Editing a nanobody against a Lysobacter LprI-like protein

The starting design is a nanobody of 125 residues, modelled against the helices of an LprI-like N-terminal domain-containing protein from Lysobacter. Every structure and change in binding described here is a computational prediction, not an observation.

Target sequence: MTRPSYDHCLEQTEGVTPAIQECVDTEYEYQDKRLNDAYKALLTKLPQERHDGLREQQRAWIKKRDADCDTGPEPGQGQTLEANACLVDMTAARAGELEAMLAGA

Starting nanobody: DVQLVESGGGLVQPGGSLRLSCAASGRSEGLYGVGWFRQAPGKAREFVVAITRSGYTYDAVSLEGRFTISRDNAKNTVYLQINSLRPEDTAVYYCASSPDKRVPSVEYEEQFKYWGQGTLVTVSS

Predicted starting complex, target first:
Amino acid sequence: MTRPSYDHCLEQTEGVTPAIQECVDTEYEYQDKRLNDAYKALLTKLPQERHDGLREQQRAWIKKRDADCDTGPEPGQGQTLEANACLVDMTAARAGELEAMLAGA
Amino acid sequence: DVQLVESGGGLVQPGGSLRLSCAASGRSEGLYGVGWFRQAPGKAREFVVAITRSGYTYDAVSLEGRFTISRDNAKNTVYLQINSLRPEDTAVYYCASSPDKRVPSVEYEEQFKYWGQGTLVTVSS
Repeated sequence: MTRPSYDHCLEQTEGVTPAIQECVDTEYEYQDKRLNDAYKALLTKLPQERHDGLREQQRAWIKKRDADCDTGPEPGQGQTLEANACLVDMTAARAGELEAMLAGA
Repeated sequence: DVQLVESGGGLVQPGGSLRLSCAASGRSEGLYGVGWFRQAPGKAREFVVAITRSGYTYDAVSLEGRFTISRDNAKNTVYLQINSLRPEDTAVYYCASSPDKRVPSVEYEEQFKYWGQGTLVTVSS
């Protein structure tokens, strides 16, 4: 789930693309850190025989995110913004999935 | 496009230190994440450490904190400080970067699009 501060940032942009992109970039860095913290905690907590499975799940997820959020060649500003927002949404969802796995471990 | 050039490699004694540099030229937006990888002779290339544009760092658990990454955005340069060098640290060290925000799990080299040609570090008595 993305943060309320992300929604507030977007409201303040009044539709100006560079300002929207800054909101998106800020939220991405938060969600990326959140995902990586959960991933590292899982590697620490899970028994070693589960590590290869988790790494393969993460590789598959990265491939899916990259494909789903792909701009294709030579994207315009709108396409780039959509792709970056897609990255935020998918990263936030995955962070939540990893946190749920960590809670059940 | 982004071009990466590593420097600072050389011959050092065990217990010594080295600072490697990775200078970037081209689009500054291609430097969202910068990482260091290394490849010893006959071995697979392995992740060492990475840093995001905002300064969040990721490091390989096995390296015991001996490897520190930093970046100087004004100079478009990333540094790798290697302390307490051991013979097993002998490798070619590669700088790599991602032009986008796709560096969430830092040990996977396929997430890095641009690669330098490498700088050799040799640790010998």

Residues are numbered sequentially along each chain, not by an antibody scheme. The nanobody's CDR2 loop lies along the target helix running from Glu29 to Asp37. Its CDR3 loop reaches across to the helix carrying Arg55, Arg59 and Asp66, forming salt bridges there. Each variant is compared with the reference, meaning the best design so far.

1. The binder's Tyr58, in CDR2, hydrogen-bonds to target Asp32 and rests against Asn36. Does Y58H bind better or worse than the reference? Neither: the prediction is about the same. Histidine keeps both partners and adds a hydrogen bond to Asn36, so a smaller polar ring seems able to do the same job.

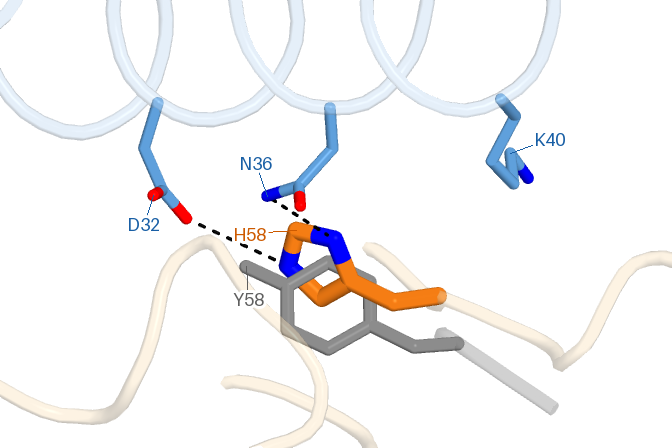
Y58H near target Asp32, Asn36 and Lys40, with the old side chain gray, the new one orange and target residues blue. Throughout, dashed lines are the polar contacts of just the one model drawn; the text goes by what most predictions agree on, which may be fewer bonds.

2. In CDR3, Lys101 forms a salt bridge with target Asp25 and a backbone hydrogen bond to Tyr28. What is the predicted effect of K101W? None. Tryptophan gives up those links and lies against target Val24, Tyr28, Asn84 and Leu87. The new packing may roughly repay the lost polar contacts.

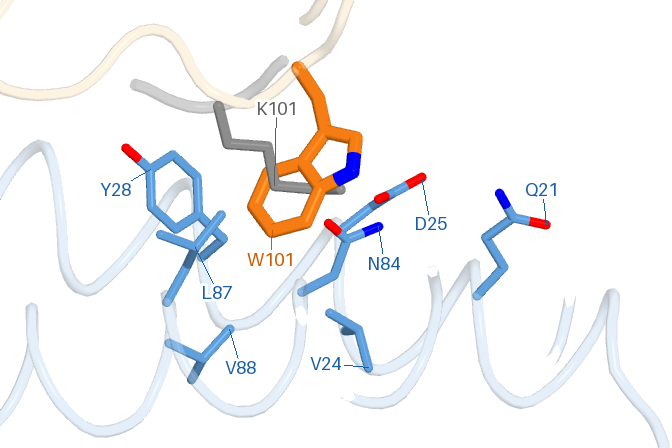
K101W among target Val24, Asp25, Tyr28, Asn84 and Leu87.

3. In CDR3, Pro104 touches target Arg65 and bonds to Asn36 through its backbone, while Tyr108 hydrogen-bonds to Tyr39 and lies on Gln58, Arg59 and Ile62. Tighter or looser after P104T with Y108W? Neither, really, in the model. Thr104 hydrogen-bonds to target Asp32 and Asn36. Trp108 loses the Tyr39 bond but extends its packing to Arg55. The edits could each be neutral, or could cancel.

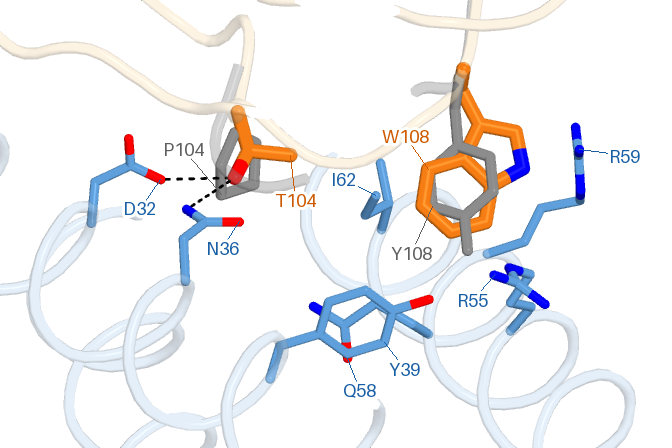
P104T and Y108W with target Asp32, Asn36, Tyr39, Arg55 and Ile62.

4. In CDR2, Ser54 hydrogen-bonds to target Glu29, and Asp59 only grazes Lys40. Does S54P with D59K make a weaker binder? Yes, a far weaker one is predicted, and no reliable placement emerges. Proline may distort the loop, or the new lysine may repel target Lys40, but neither edit can be singled out.

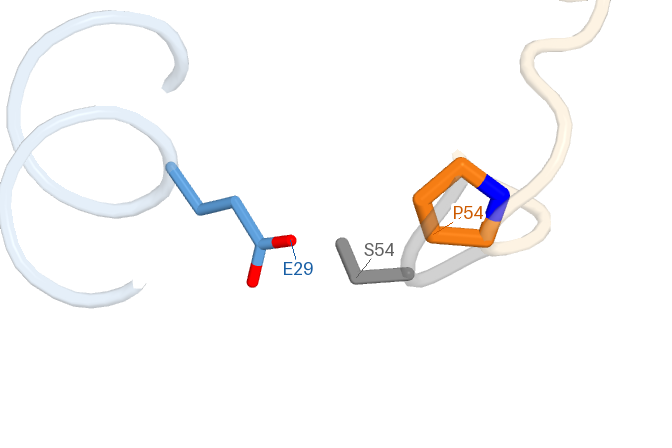
S54P beside target Glu29.

5. P104L replaces the CDR3 proline that contacts target Asn36 and Arg65. Is it affinity-enhancing, affinity-reducing or neutral? Neutral, as computed. Leucine merely brushes target Asp32 and Asn36, and binder Glu107 loses its hydrogen bond to Tyr39. Proline appears dispensable, but a larger nonpolar group finds little to grip.

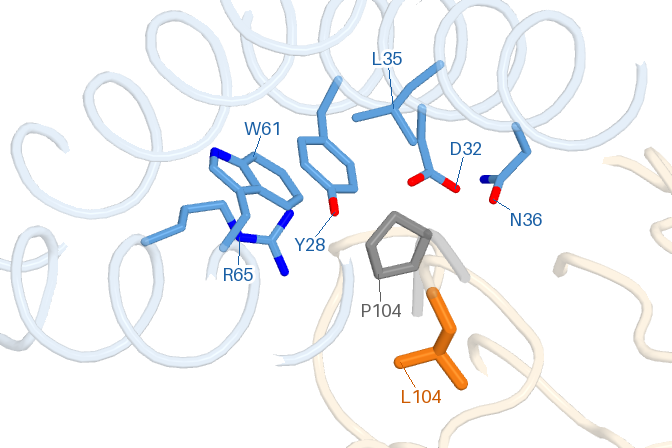
P104L among target Tyr28, Asp32, Asn36, Trp61 and Arg65.

6. Y58K removes the binder ring that meets target Asp32 and Asn36. Would that be a gain or a loss? A predicted loss, with the binder's position left uncertain. Since histidine is tolerated here, the site may prefer a flat polar ring to a flexible charged chain, especially with target Lys40 nearby.

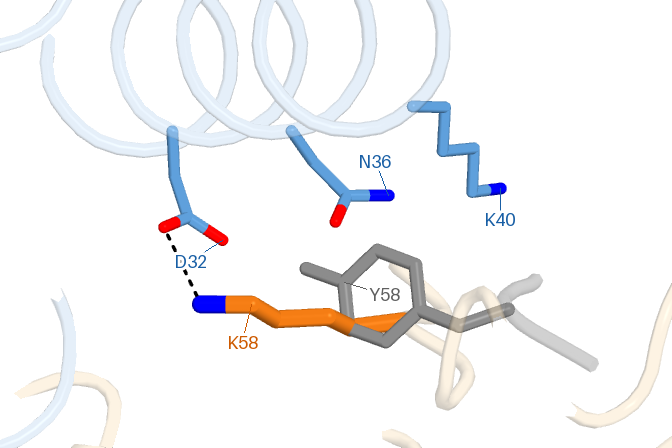
Y58K near target Asp32, Asn36 and Lys40.

7. In CDR3, Ser105 hydrogen-bonds to target Gln58, and Glu110 pairs with Arg59. Does S105R with E110D bind better or worse? Worse; predicted binding drops, and the model offers no dependable arrangement. Arginine may be too long and positive for a site near target Arg65, or aspartate too short to reach Arg59.

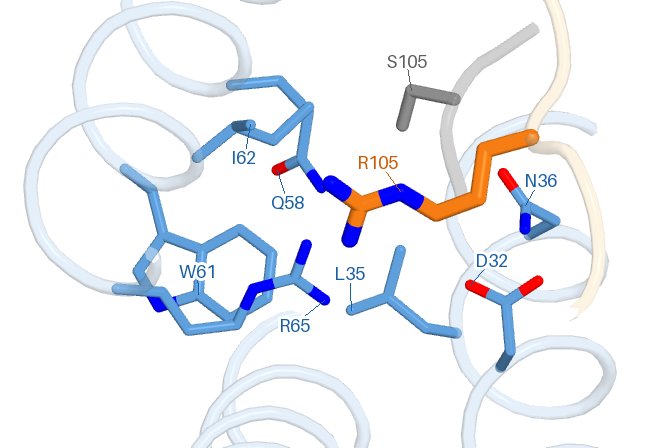
S105R among target Leu35, Asn36, Gln58, Ile62 and Arg65.

8. S54L replaces the CDR2 serine that hydrogen-bonds to target Glu29. How does modelled binding respond? Improvement. Leucine settles against target Thr26 and Glu29, bonding to the latter through its backbone. Binder Thr52 gains a hydrogen bond to Glu29 and Arg53 gains salt bridges to Glu22 and Glu29, though Tyr56 loses its bond to Asp37. Leucine probably helps seat the loop on this acidic helix. This variant becomes the reference.

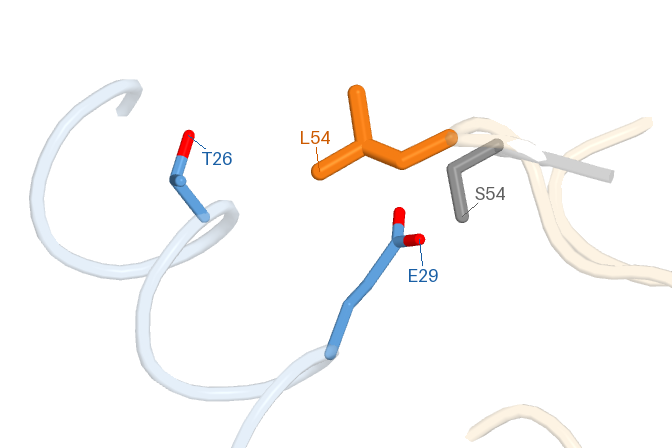
S54L beside target Thr26 and Glu29.

9. The binder's Tyr108 now hydrogen-bonds to target Tyr39 and the Arg55 backbone, while resting on Gln58, Arg59 and Ile62. Tighter or looser after Y108F? Tighter, the model predicts. Phenylalanine loses the hydrogen bonds but packs against Arg55 as well, and binder Val61 picks up target Leu43. The ring seems to be what counts; a partly buried hydroxyl may not repay the cost of shedding water. Y108F joins S54L in the reference.

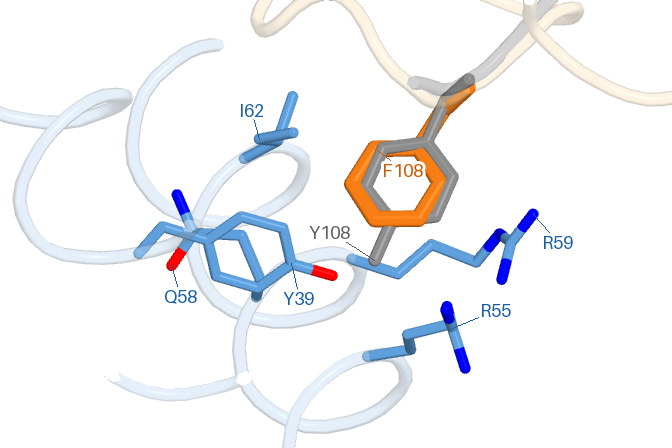
Y108F with target Tyr39, Arg55, Gln58, Arg59 and Ile62.

10. In the reference, binder Tyr56 covers target Glu29, Tyr30 and Lys33, and Ser105 touches Ile62. Does Y56S with S105I weaken the binder? Yes, it is expected to be weaker. Ile105 meets target Leu35, but Ser56 scarcely reaches Lys33. Binder Arg53 also loses its salt bridges, and Leu54 leaves Thr26. Removing the ring may unsettle CDR2 in this setting, though the edits are not separated.

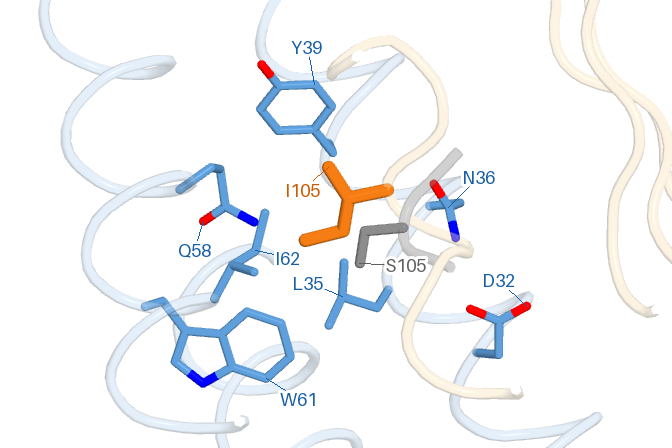
S105I among target Leu35, Tyr39, Gln58 and Ile62.

11. In CDR3, Ser105 touches target Ile62, and Val106 only skims Asn36. Is S105I with V106P affinity-enhancing, affinity-reducing or neutral? Affinity-enhancing, by prediction. Ile105 nestles among target Leu35, Tyr39, Gln58 and Ile62, while Pro106 makes little contact. Binder Arg102 gains a salt bridge to Asp25 and packing on Tyr28. Proline may shape the loop so that isoleucine fits, but the credit belongs to the pair. Both edits enter the reference.

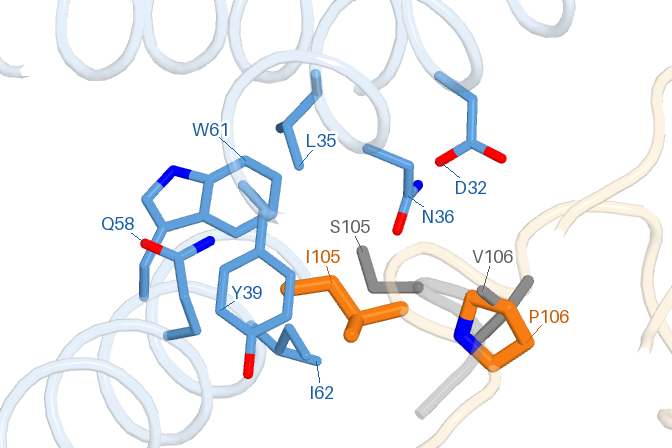
S105I and V106P with target Leu35, Asn36, Tyr39, Gln58 and Ile62.

12. Binder Asp59 now forms a salt bridge with target Lys40, and Phe108 lies on Arg55, Gln58, Arg59 and Ile62. Would D59T with F108W be a gain or a loss? A loss, in the calculation. Thr59 holds Lys40 only through a backbone hydrogen bond, Trp108 no longer packs on Arg55, and binder Val61 leaves Leu43. The missing charge or the larger ring could be responsible, though tryptophan was tolerated in variant 3.

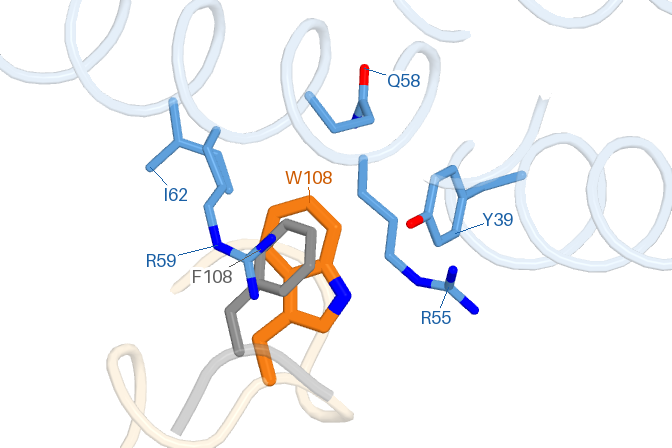
F108W with target Tyr39, Arg55, Gln58, Arg59 and Ile62.

13. By now the binder's Lys101 has no persistent target contact. Does K101L bind better or worse than the reference? Much worse; predicted binding drops sharply. Leucine lies against target Asp25, Tyr28 and Asn84, while binder Arg102 loses its hold on Asp25 and Tyr28. Leucine may be displacing a more useful neighbor. Tryptophan was tolerated here in the starting design, before Arg102 had taken that spot.

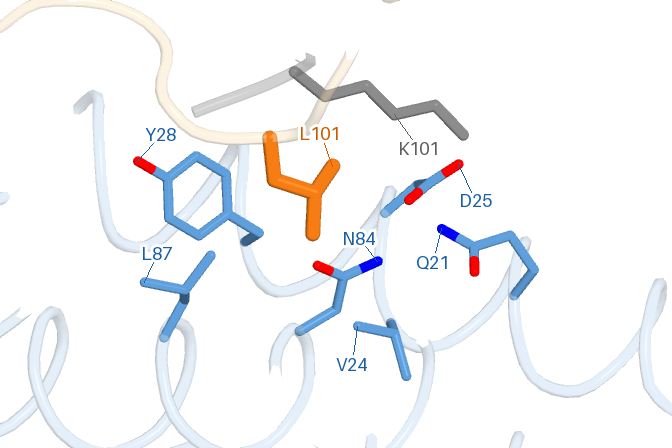
K101L among target Val24, Asp25, Tyr28, Asn84 and Leu87.

14. Thr52, in CDR2, both touches and hydrogen-bonds to target Glu29. What effect is expected from T52A? None. Alanine hardly reaches Glu29, and binder Val61 loses contact with Leu43. The threonine's bond seems expendable, perhaps because other CDR2 residues also engage Glu29.

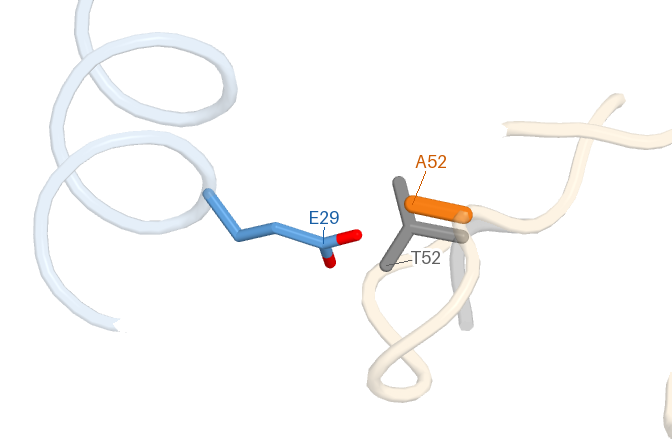
T52A beside target Glu29.

15. In CDR3, Glu107 forms a salt bridge with target Arg55 and both touches and hydrogen-bonds to Tyr39. Tighter or looser after E107W? Looser, according to the model. Tryptophan finds no lasting contact, and binder Thr52 and Val61 lose packing too. The large ring apparently offers nothing to replace the carboxylate's interactions.

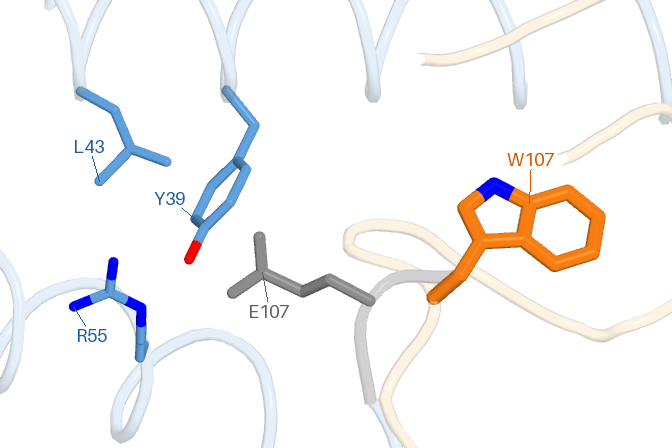
E107W near target Tyr39, Leu43 and Arg55.

16. Binder Tyr56 covers target Glu29, Tyr30 and Lys33, and Arg102 meets Asp25, Tyr28 and Leu87. Pro104 contacts Asn36, Trp61, Ile62 and Arg65, and Ile105 sits among Leu35, Tyr39, Gln58 and Ile62. Do Y56S, R102Y, P104N and I105N together make a weaker binder? Not weaker; stronger, in fact, by prediction. Tyr102 packs against target Val24, Asp25, Tyr28, Asn84 and Leu87, hydrogen-bonding to Asp25 and, through its backbone, to Arg65 and Asn84. Asn104 bonds to target Tyr28, Asp32, Arg65 and Thr91, Asn105 to Asn36 and Gln58, and Ser56 to Glu29. In CDR1, binder Tyr32 gains contact with Gln21, Thr80 and Asn84, while Leu54 leaves Thr26. The polar network probably outweighs the lost packing, but no edit is isolated. All four are kept.

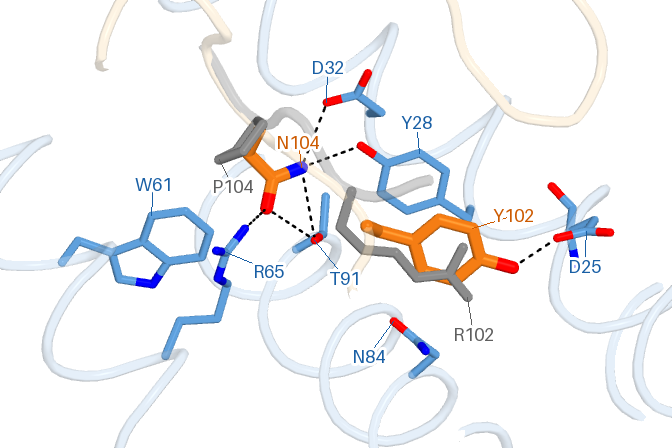
R102Y and P104N among target Asp25, Tyr28, Asp32, Trp61, Arg65, Asn84 and Thr91.

Variant 16 is the best design overall, predicted to bind far better than the start and with a confidently modelled interface. It carries S54L, Y56S, R102Y, P104N, S105N, V106P and Y108F.

Final nanobody: DVQLVESGGGLVQPGGSLRLSCAASGRSEGLYGVGWFRQAPGKAREFVVAITRLGSTYDAVSLEGRFTISRDNAKNTVYLQINSLRPEDTAVYYCASSPDKYVNNPEFEEQFKYWGQGTLVTVSS

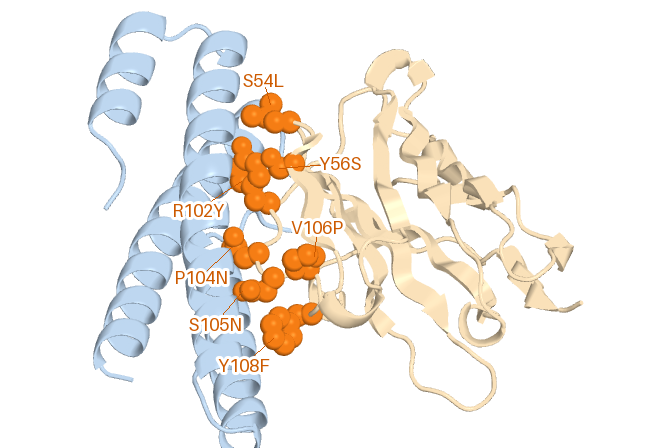
The whole final complex, with the target pale blue, the binder pale orange and side chains that differ from the start as orange spheres.

The predictions favor a binder whose CDR3 carries most of the interface. Individual edits support phenylalanine at 108, against target Arg55, Arg59 and Ile62, and leucine at 54 in CDR2, beside Glu29. As a set, the predictions also favor tyrosine at 102 against target Tyr28 and Leu87, asparagine at 104 to bond with Asp32, Arg65 and Thr91, and asparagine at 105 facing Asn36 and Gln58, with proline at 106. Isoleucine at 105 and serine at 56 each appear in both better and worse variants, so their value seems to depend on accompanying edits.

Elsewhere, the predictions favor keeping a polar ring at binder position 58, lysine at 101 and glutamate at 107. In the final model, Lys101 pairs with target Asp66 and Glu110 with Arg59. The edits to avoid are Y58K, K101L and E107W, along with the pairs S54P with D59K, S105R with E110D, and D59T with F108W.